Antibody substitutions against dynein light chain Tctex-type 1

A tryptophan on a helix is the most distinctive residue of this site on dynein light chain Tctex-type 1 from Spirurina. The binder is an antibody Fv. Every structure and outcome here is computational: a prediction, not an assay, decides how each candidate fares.

Target sequence: MMSDTYPVENSASHLVPLSQEVQTISKEALDNIIGNSPYWHVTTNQWSQQAVETITTNLVKLNKPYKYIVTCVIMQTNTGAGLSVSSTCYWDKATDLSFTVRWENKAVVTIVNVFAVAI

Starting design: VH: EVQLVESGGGLVQPGGSLRLSCAASGFSFSLYIMSWVRQAPGKGLEWVSLIWVGGTAYYADSVKGRFIISRDNSKNTLYLQMNSLRAEDTAVYYCARINKKINSLVWGQGTTVTVSS VL: DIQLTQSPSFLSASVGDRVTITCRASQGIDDFLAWYQQKPGKAPKLLIYGASNLHSGVPSRFSGSGSGTEFKLTISSLQPEDFATYYCQQGYDQTRWTFGQGTRLEIK

A model of the two together, with the target as the first chain:
Amino acid sequence: MMSDTYPVENSASHLVPLSQEVQTISKEALDNIIGNSPYWHVTTNQWSQQAVETITTNLVKLNKPYKYIVTCVIMQTNTGAGLSVSSTCYWDKATDLSFTVRWENKAVVTIVNVFAVAI
Amino acid sequence: EVQLVESGGGLVQPGGSLRLSCAASGFSFSLYIMSWVRQAPGKGLEWVSLIWVGGTAYYADSVKGRFIISRDNSKNTLYLQMNSLRAEDTAVYYCARINKKINSLVWGQGTTVTVSS
Amino acid sequence: DIQLTQSPSFLSASVGDRVTITCRASQGIDDFLAWYQQKPGKAPKLLIYGASNLHSGVPSRFSGSGSGTEFKLTISSLQPEDFATYYCQQGYDQTRWTFGQGTRLEIK
């Protein structure tokens, strides 16, 4: 997955690329929602639901001029099943962005996709 | 640094209601599962309730149907609405942050609830 | 519900002693066990997480072991400040977190 890289001034305090914000927000949310938990079939839907809601809410708090679409796929490891996830979009390639975040613990692999559609 | 400051405890009659608050600071409150744990005088720790980041809540059987946990992420505040209080609800009530990476709790200082005629 | 049973419920020991507290779970909980120390009038303080990992700032005389259904907290050389009540807690069940009944450790 390739994301656009925006110019950054030589001051580390002014600019954080959206790609880094997405990564940070997504991983922190998954750390706190799933963390080092065993697989629980009953709660997996709750995990994905809370992840997409939390990530979206925190992306909106960035006050950047985007609409966001967030998806979350959670798959149990150790089942012998492979996981392949792809995504694409047809929109304004110059302004619209997409990101994929992979997260895992011993029990699950989680893929978050974030699409940022410029307003 | 993480701080959890409970308030709203006090003396209340059986059958009454009380609302506890927990002001959180020093962390991204909206990203964490939060919990209430209580300790009756001279007794052990008893888990009361937890609330997930999206608002889904779970309760101990002893309080189910009487207590309501809630959160206001814009105010970094956790709440416990306690209704139909009984003498056995007398305890110190601790606010706690759940750390799912290590499956443990970070504790507040507690607020005392006394249910007595 | 996952029940945690601590033994002993009460322990009397001298400074310098090696003490061990056991926590048994009613079902397998892998390594999802934490140990807390609580002094009178204070909130509990995390000692050990993940059954055996020492929490930051906790003296190295504390150690934890076990997995599955049986866990132990060990204090290798008891100090005056270690007289307190100790609780185990399971974090395996994602909908409710339960505690052992506690072990009170007092000076002999």

Heavy-chain residues carry the prefix H:, light-chain residues L:, and target residues none. Numbering is sequential along each chain. Each candidate is made from the best design so far and compared with it.

Q: H:K100 lies against N32 and I34 and hydrogen-bonds with I33, N36 and S37, while H:K101 forms a salt bridge with D31. Judge H:K100Y+H:K101S: does predicted binding drop?

A: Yes, it drops, and no reliable pose emerges. Losing both CDR-H3 lysines plausibly removes a polar anchor, though their effects cannot be separated.

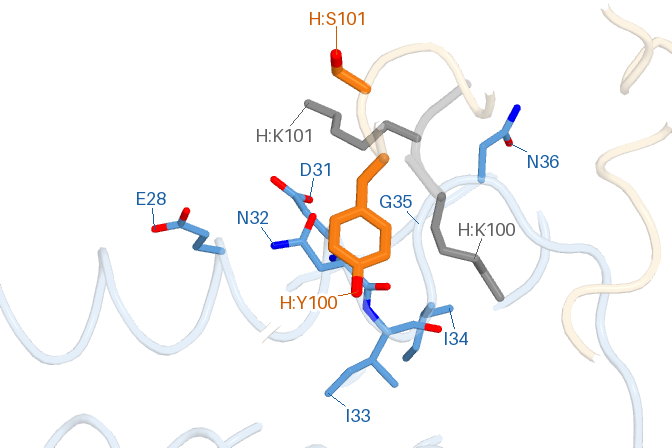
H:K100Y+H:K101S laid onto the earlier pose near D31, N32, I33 and N36, with old side chains gray, new ones orange and target residues blue. In every panel, a dashed line is a polar contact in that particular model; the discussion ignores those that don't recur across predictions.

Q: H:G54 grazes Q50 and E53, and H:Y58 hydrogen-bonds to Q46. Is modelled binding enhanced by H:G54K+H:Y58A?

A: No, it is diminished, and the antibody cannot be placed with confidence. Lysine may crowd the helix, or the tyrosine's bond may be missed.

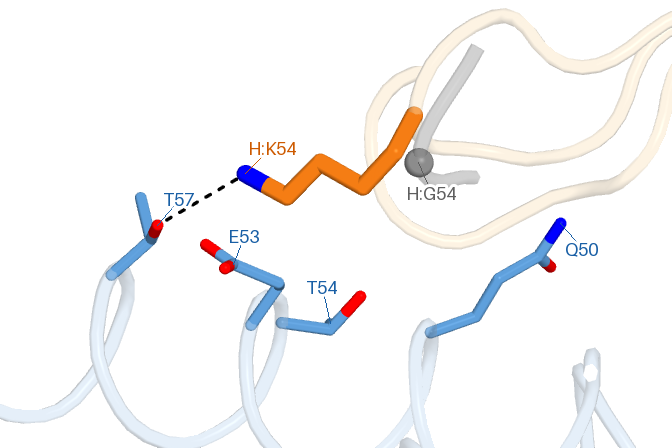
H:G54K beside Q50, E53, T54 and T57.

Q: H:K101 pairs with D31, and L:D93 rests on W40. Does H:K101Y+L:D93R disrupt the predicted association?

A: Yes, it is disrupted, again leaving the pose uncertain. Tyrosine cannot form the salt bridge, a possible cause, but the light-chain charge reversal may also matter.

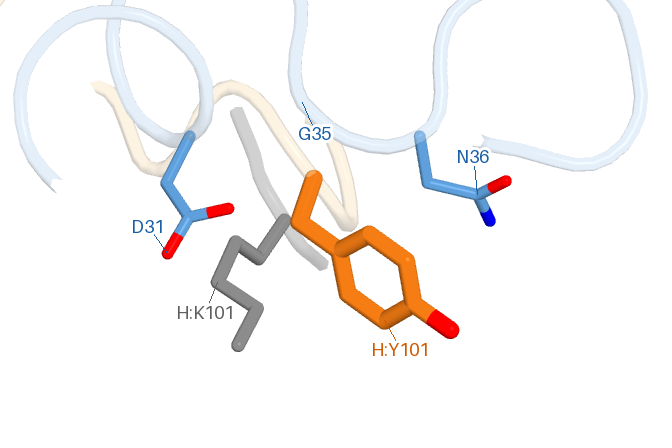
H:K101Y laid onto the earlier pose near D31, G35 and N36.

Q: In CDR-H1, H:L31 contacts E28 and A29, and its backbone bonds to N32. Does H:L31F affect predicted binding?

A: It seems to: binding improves. Phenylalanine gives up the N32 bond but reaches I25 and N58 as well as E28 and A29. The larger ring probably fills the space between two helices better. This substitution is carried forward.

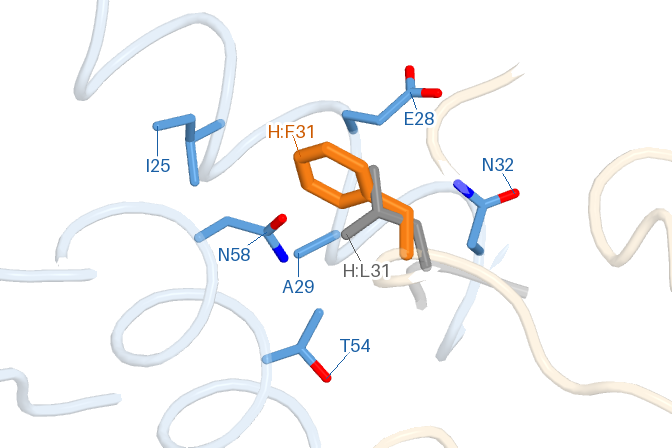
H:L31F among I25, E28, A29 and N58.

Q: H:S30 hydrogen-bonds to N58 and K61, and L:F32 sits on the loop residues N36, S37 and P38. Does H:S30N+L:F32Y leave modelled binding better or worse?

A: Neither; it looks about equal. Asparagine only brushes the helix, while tyrosine keeps the loop contacts. The serine's bonds may be dispensable, but neither substitution is kept here.

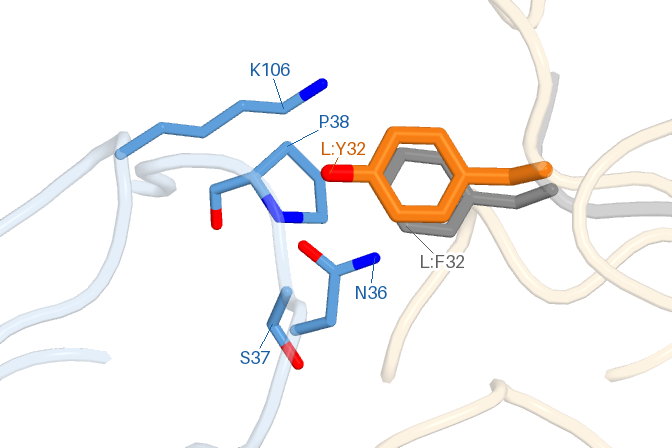
L:F32Y beside N36, S37, P38 and K106.

Q: H:I33 makes only slight contact with N32, and L:F32 covers N36 to P38. Would H:I33H+L:F32Y be predicted to mature affinity?

A: Yes, predicted affinity rises. Histidine nestles against target I33 and hydrogen-bonds to its backbone, while tyrosine loosens on the loop. The new bond is a plausible cause, although this pair does not isolate it. Both substitutions are carried forward.

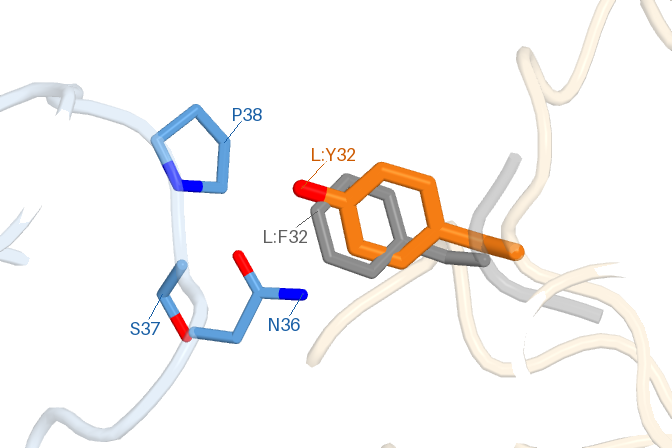
L:F32Y beside N36, S37 and P38.

Q: H:F31 contacts I25, E28, T54 and N58, and H:W52 lies along T43, Q46 and Q50. Judge H:F31G+H:W52F: does computed binding drop?

A: Yes, it drops. H:F52 keeps the tryptophan's partners, whereas glycine merely skims N32 and I33. The space vacated at H:31 is the likelier cause.

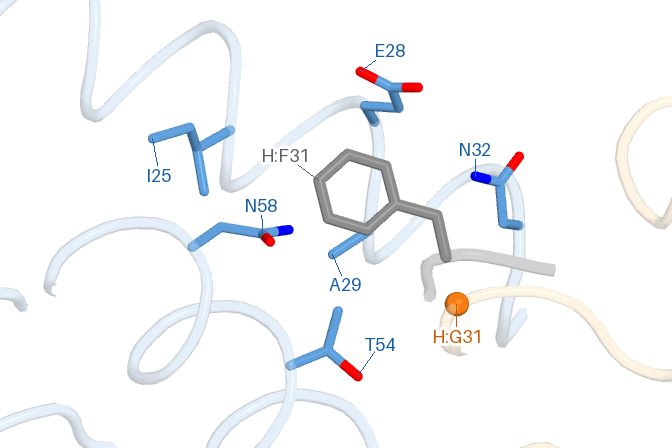
H:F31G near I25, E28, T54 and N58.

Q: H:S30 bonds to N58, and H:F31 spans I25, E28, T54 and N58. Is predicted binding enhanced by H:S30Y+H:F31N?

A: No, it is diminished. Tyrosine lies on T57, N58 and K61 and bonds to the latter two, while asparagine bonds to N58. These polar contacts may not repay the lost ring packing, and the tyrosine could carry its own cost.

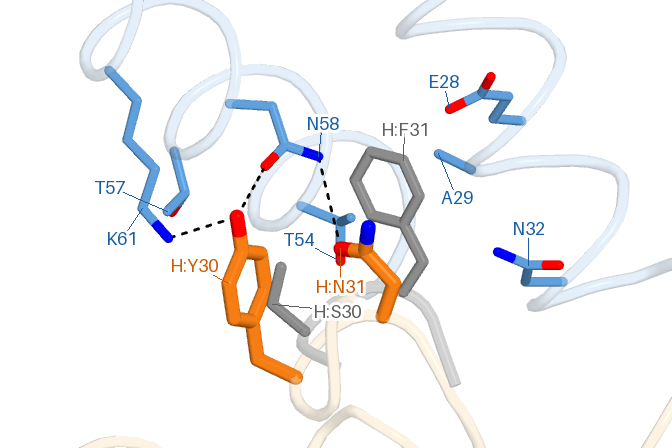
H:S30Y+H:F31N near E28, T57, N58 and K61.

Q: H:H33 presses against target I33 and bonds to its backbone. Does H:H33W disrupt the modelled association?

A: Yes, severely. Tryptophan loses the bond and hardly meets N32 or I33, and H:V53 also leaves I33. This lone substitution shows that the position matters; the bulkier ring probably cannot adopt histidine's bonding geometry.

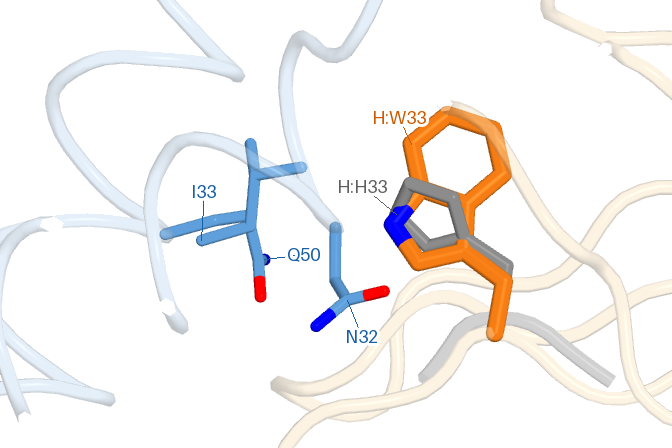
H:H33W near N32, I33 and Q50.

Q: H:F31 bridges the helices from I25 to N58, and H:H33 bonds to the I33 backbone. Does H:F31S+H:H33L affect predicted binding?

A: It seems to: binding weakens sharply. Both new residues make only glancing contact. Serine is presumably too small for the gap, and leucine's side chain cannot hydrogen-bond.

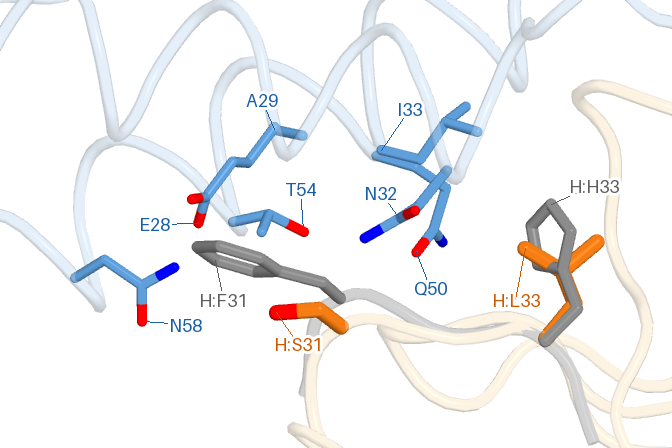
H:F31S+H:H33L near E28, N32, I33 and N58.

Q: H:H33 engages target I33, and H:K101 pairs with D31. Does H:H33Y+H:K101T leave computed binding better or worse?

A: Worse. Tyrosine preserves the backbone bond and adds a bond to Q50, but threonine scarcely reaches D31. The missing salt bridge is the likelier explanation, in line with the earlier H:K101 substitutions.

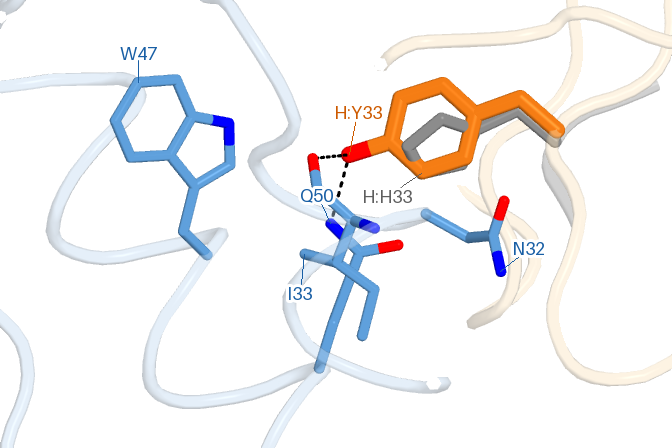
H:H33Y among N32, I33, W47 and Q50.

Q: H:S30 bonds to N58, while H:I102 in CDR-H3 has no consistent target contact. Would H:S30N+H:I102K be predicted to mature affinity?

A: Yes, predicted affinity rises. Asparagine only skirts T54, T57, N58 and K61, and the lysine makes no lasting contact. Nearby H:K100 gains packing on I33, but the contacts do not clearly explain the improvement. Both substitutions are carried forward.

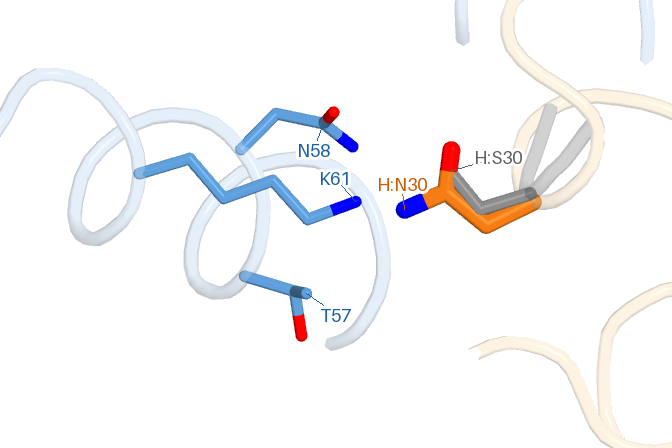
H:S30N near T57, N58 and K61.

Q: H:H33 bonds to the I33 backbone, and L:Y32 rests on N36 and P38. Judge H:H33L+L:Y32F: does modelled binding drop?

A: Yes, steeply. Phenylalanine still covers the loop, but leucine makes little contact and loses the bond. Every steep decline involving H:33 shares that loss, which points to the histidine.

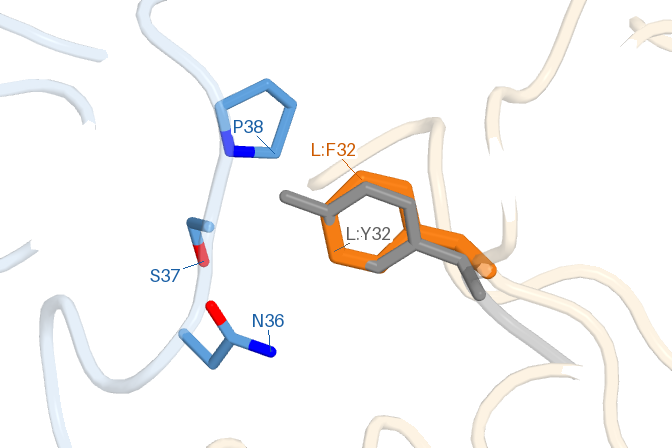
L:Y32F beside N36, S37 and P38.

Q: H:F31 contacts I25, E28, A29, T54 and N58, and H:G54 grazes Q50. Is predicted binding enhanced by H:F31Y+H:G54A?

A: No, it is essentially unaltered. Tyrosine keeps the ring's partners except I25, while alanine touches Q50 and bonds to it through its backbone. Both may be tolerated, or their effects may cancel. Neither is kept.

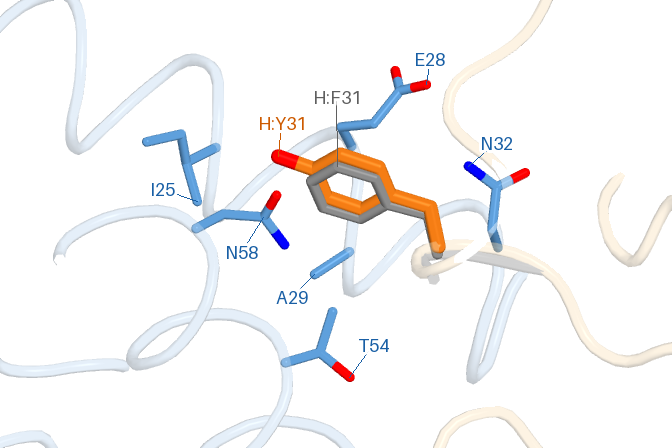
H:F31Y near I25, E28, A29, T54 and N58.

Q: H:F31 sits among I25, E28, A29, T54 and N58. Does H:F31M disrupt the computed association?

A: No, it appears unaffected. Methionine reaches the same residues, suggesting that nonpolar reach matters more here than aromaticity. Phenylalanine stays.

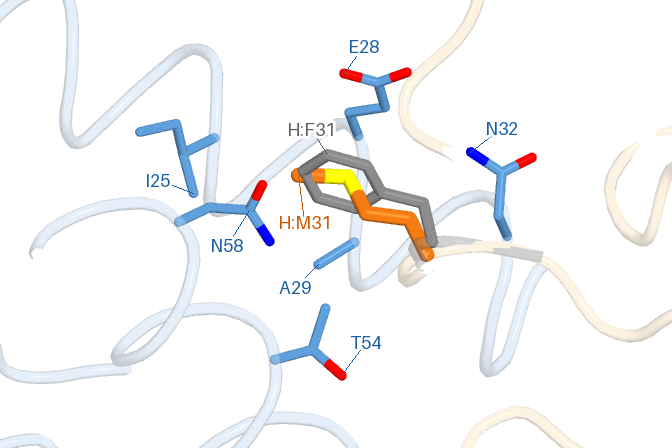
H:F31M among I25, E28, A29, T54 and N58.

Q: H:W52 lies along T43, Q46 and Q50, and H:K100 runs past N32, I33 and I34 to bond with N36 and S37. Does H:W52F+H:K100I affect predicted binding?

A: It seems to: binding weakens greatly. Isoleucine retains only N32, phenylalanine just brushes Q50, and H:N103 loses its bond to N36. A short, branched side chain probably cannot replace lysine's long reach and polar tip, though H:W52F may share the blame.

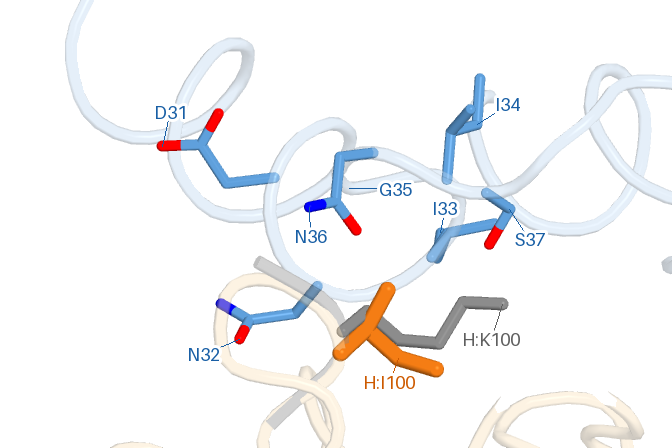
H:K100I near N32, I33, I34, N36 and S37.

Q: H:N30 lightly touches T54, T57, N58 and K61. Does H:N30Y leave modelled binding better or worse?

A: Worse, even though tyrosine rests on T57 and hydrogen-bonds to it. The contacts do not explain the decline, but both candidates with tyrosine here lose ground.

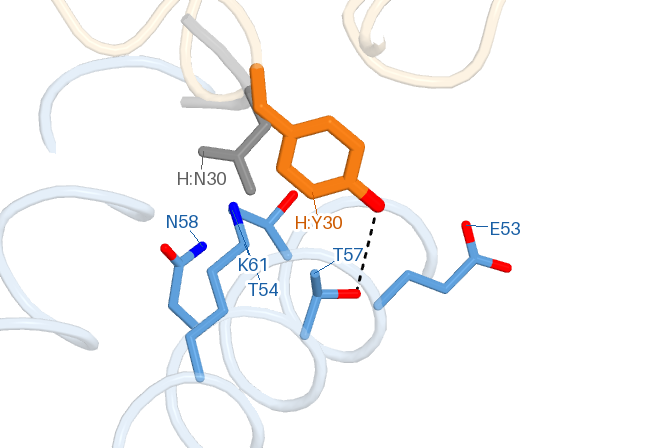
H:N30Y near T54, T57, N58 and K61.

The best design overall carries H:S30N+H:L31F+H:I33H+H:I102K+L:F32Y. It is predicted to bind far better than the start, with a confidently modelled interface.

Final design: VH: EVQLVESGGGLVQPGGSLRLSCAASGFSFNFYHMSWVRQAPGKGLEWVSLIWVGGTAYYADSVKGRFIISRDNSKNTLYLQMNSLRAEDTAVYYCARINKKKNSLVWGQGTTVTVSS VL: DIQLTQSPSFLSASVGDRVTITCRASQGIDDYLAWYQQKPGKAPKLLIYGASNLHSGVPSRFSGSGSGTEFKLTISSLQPEDFATYYCQQGYDQTRWTFGQGTRLEIK

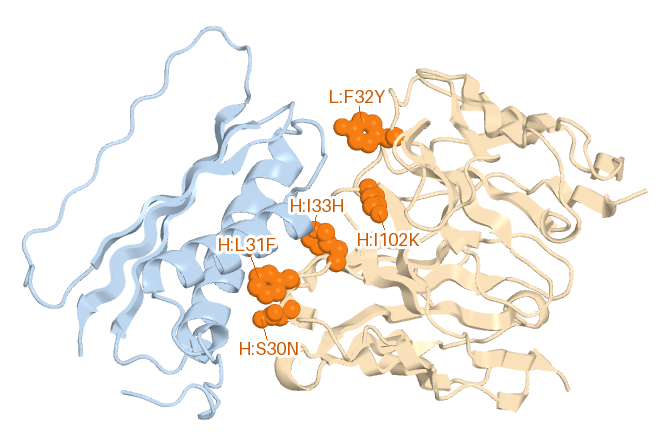
The final complex, with the target pale blue, the binder pale orange and side chains that differ from the start as orange spheres.

Against this target, the predictions favor a long or aromatic nonpolar side chain at H:31, such as phenylalanine or methionine, spanning I25, E28, A29, T54 and N58. At H:33 they favor histidine, bonding to the I33 backbone. They also favor lysine at H:100, reaching N36 and S37, and at H:101, pairing with D31, although these lysines are only ever replaced alongside another residue. H:W52 on T43, Q46 and Q50 and an aromatic L:32 on N36 and P38 round out the interface, with H:T56 bonding to Q46, H:N103 to N36, and L:Q94 to S37 while resting on W47.

The predictions argue against small residues at H:31, leucine or tryptophan at H:33, tyrosine at H:30, and giving up the lysine at H:100 or H:101. They prefer filling the gap between the helices and keeping the polar anchors to simply adding contacts.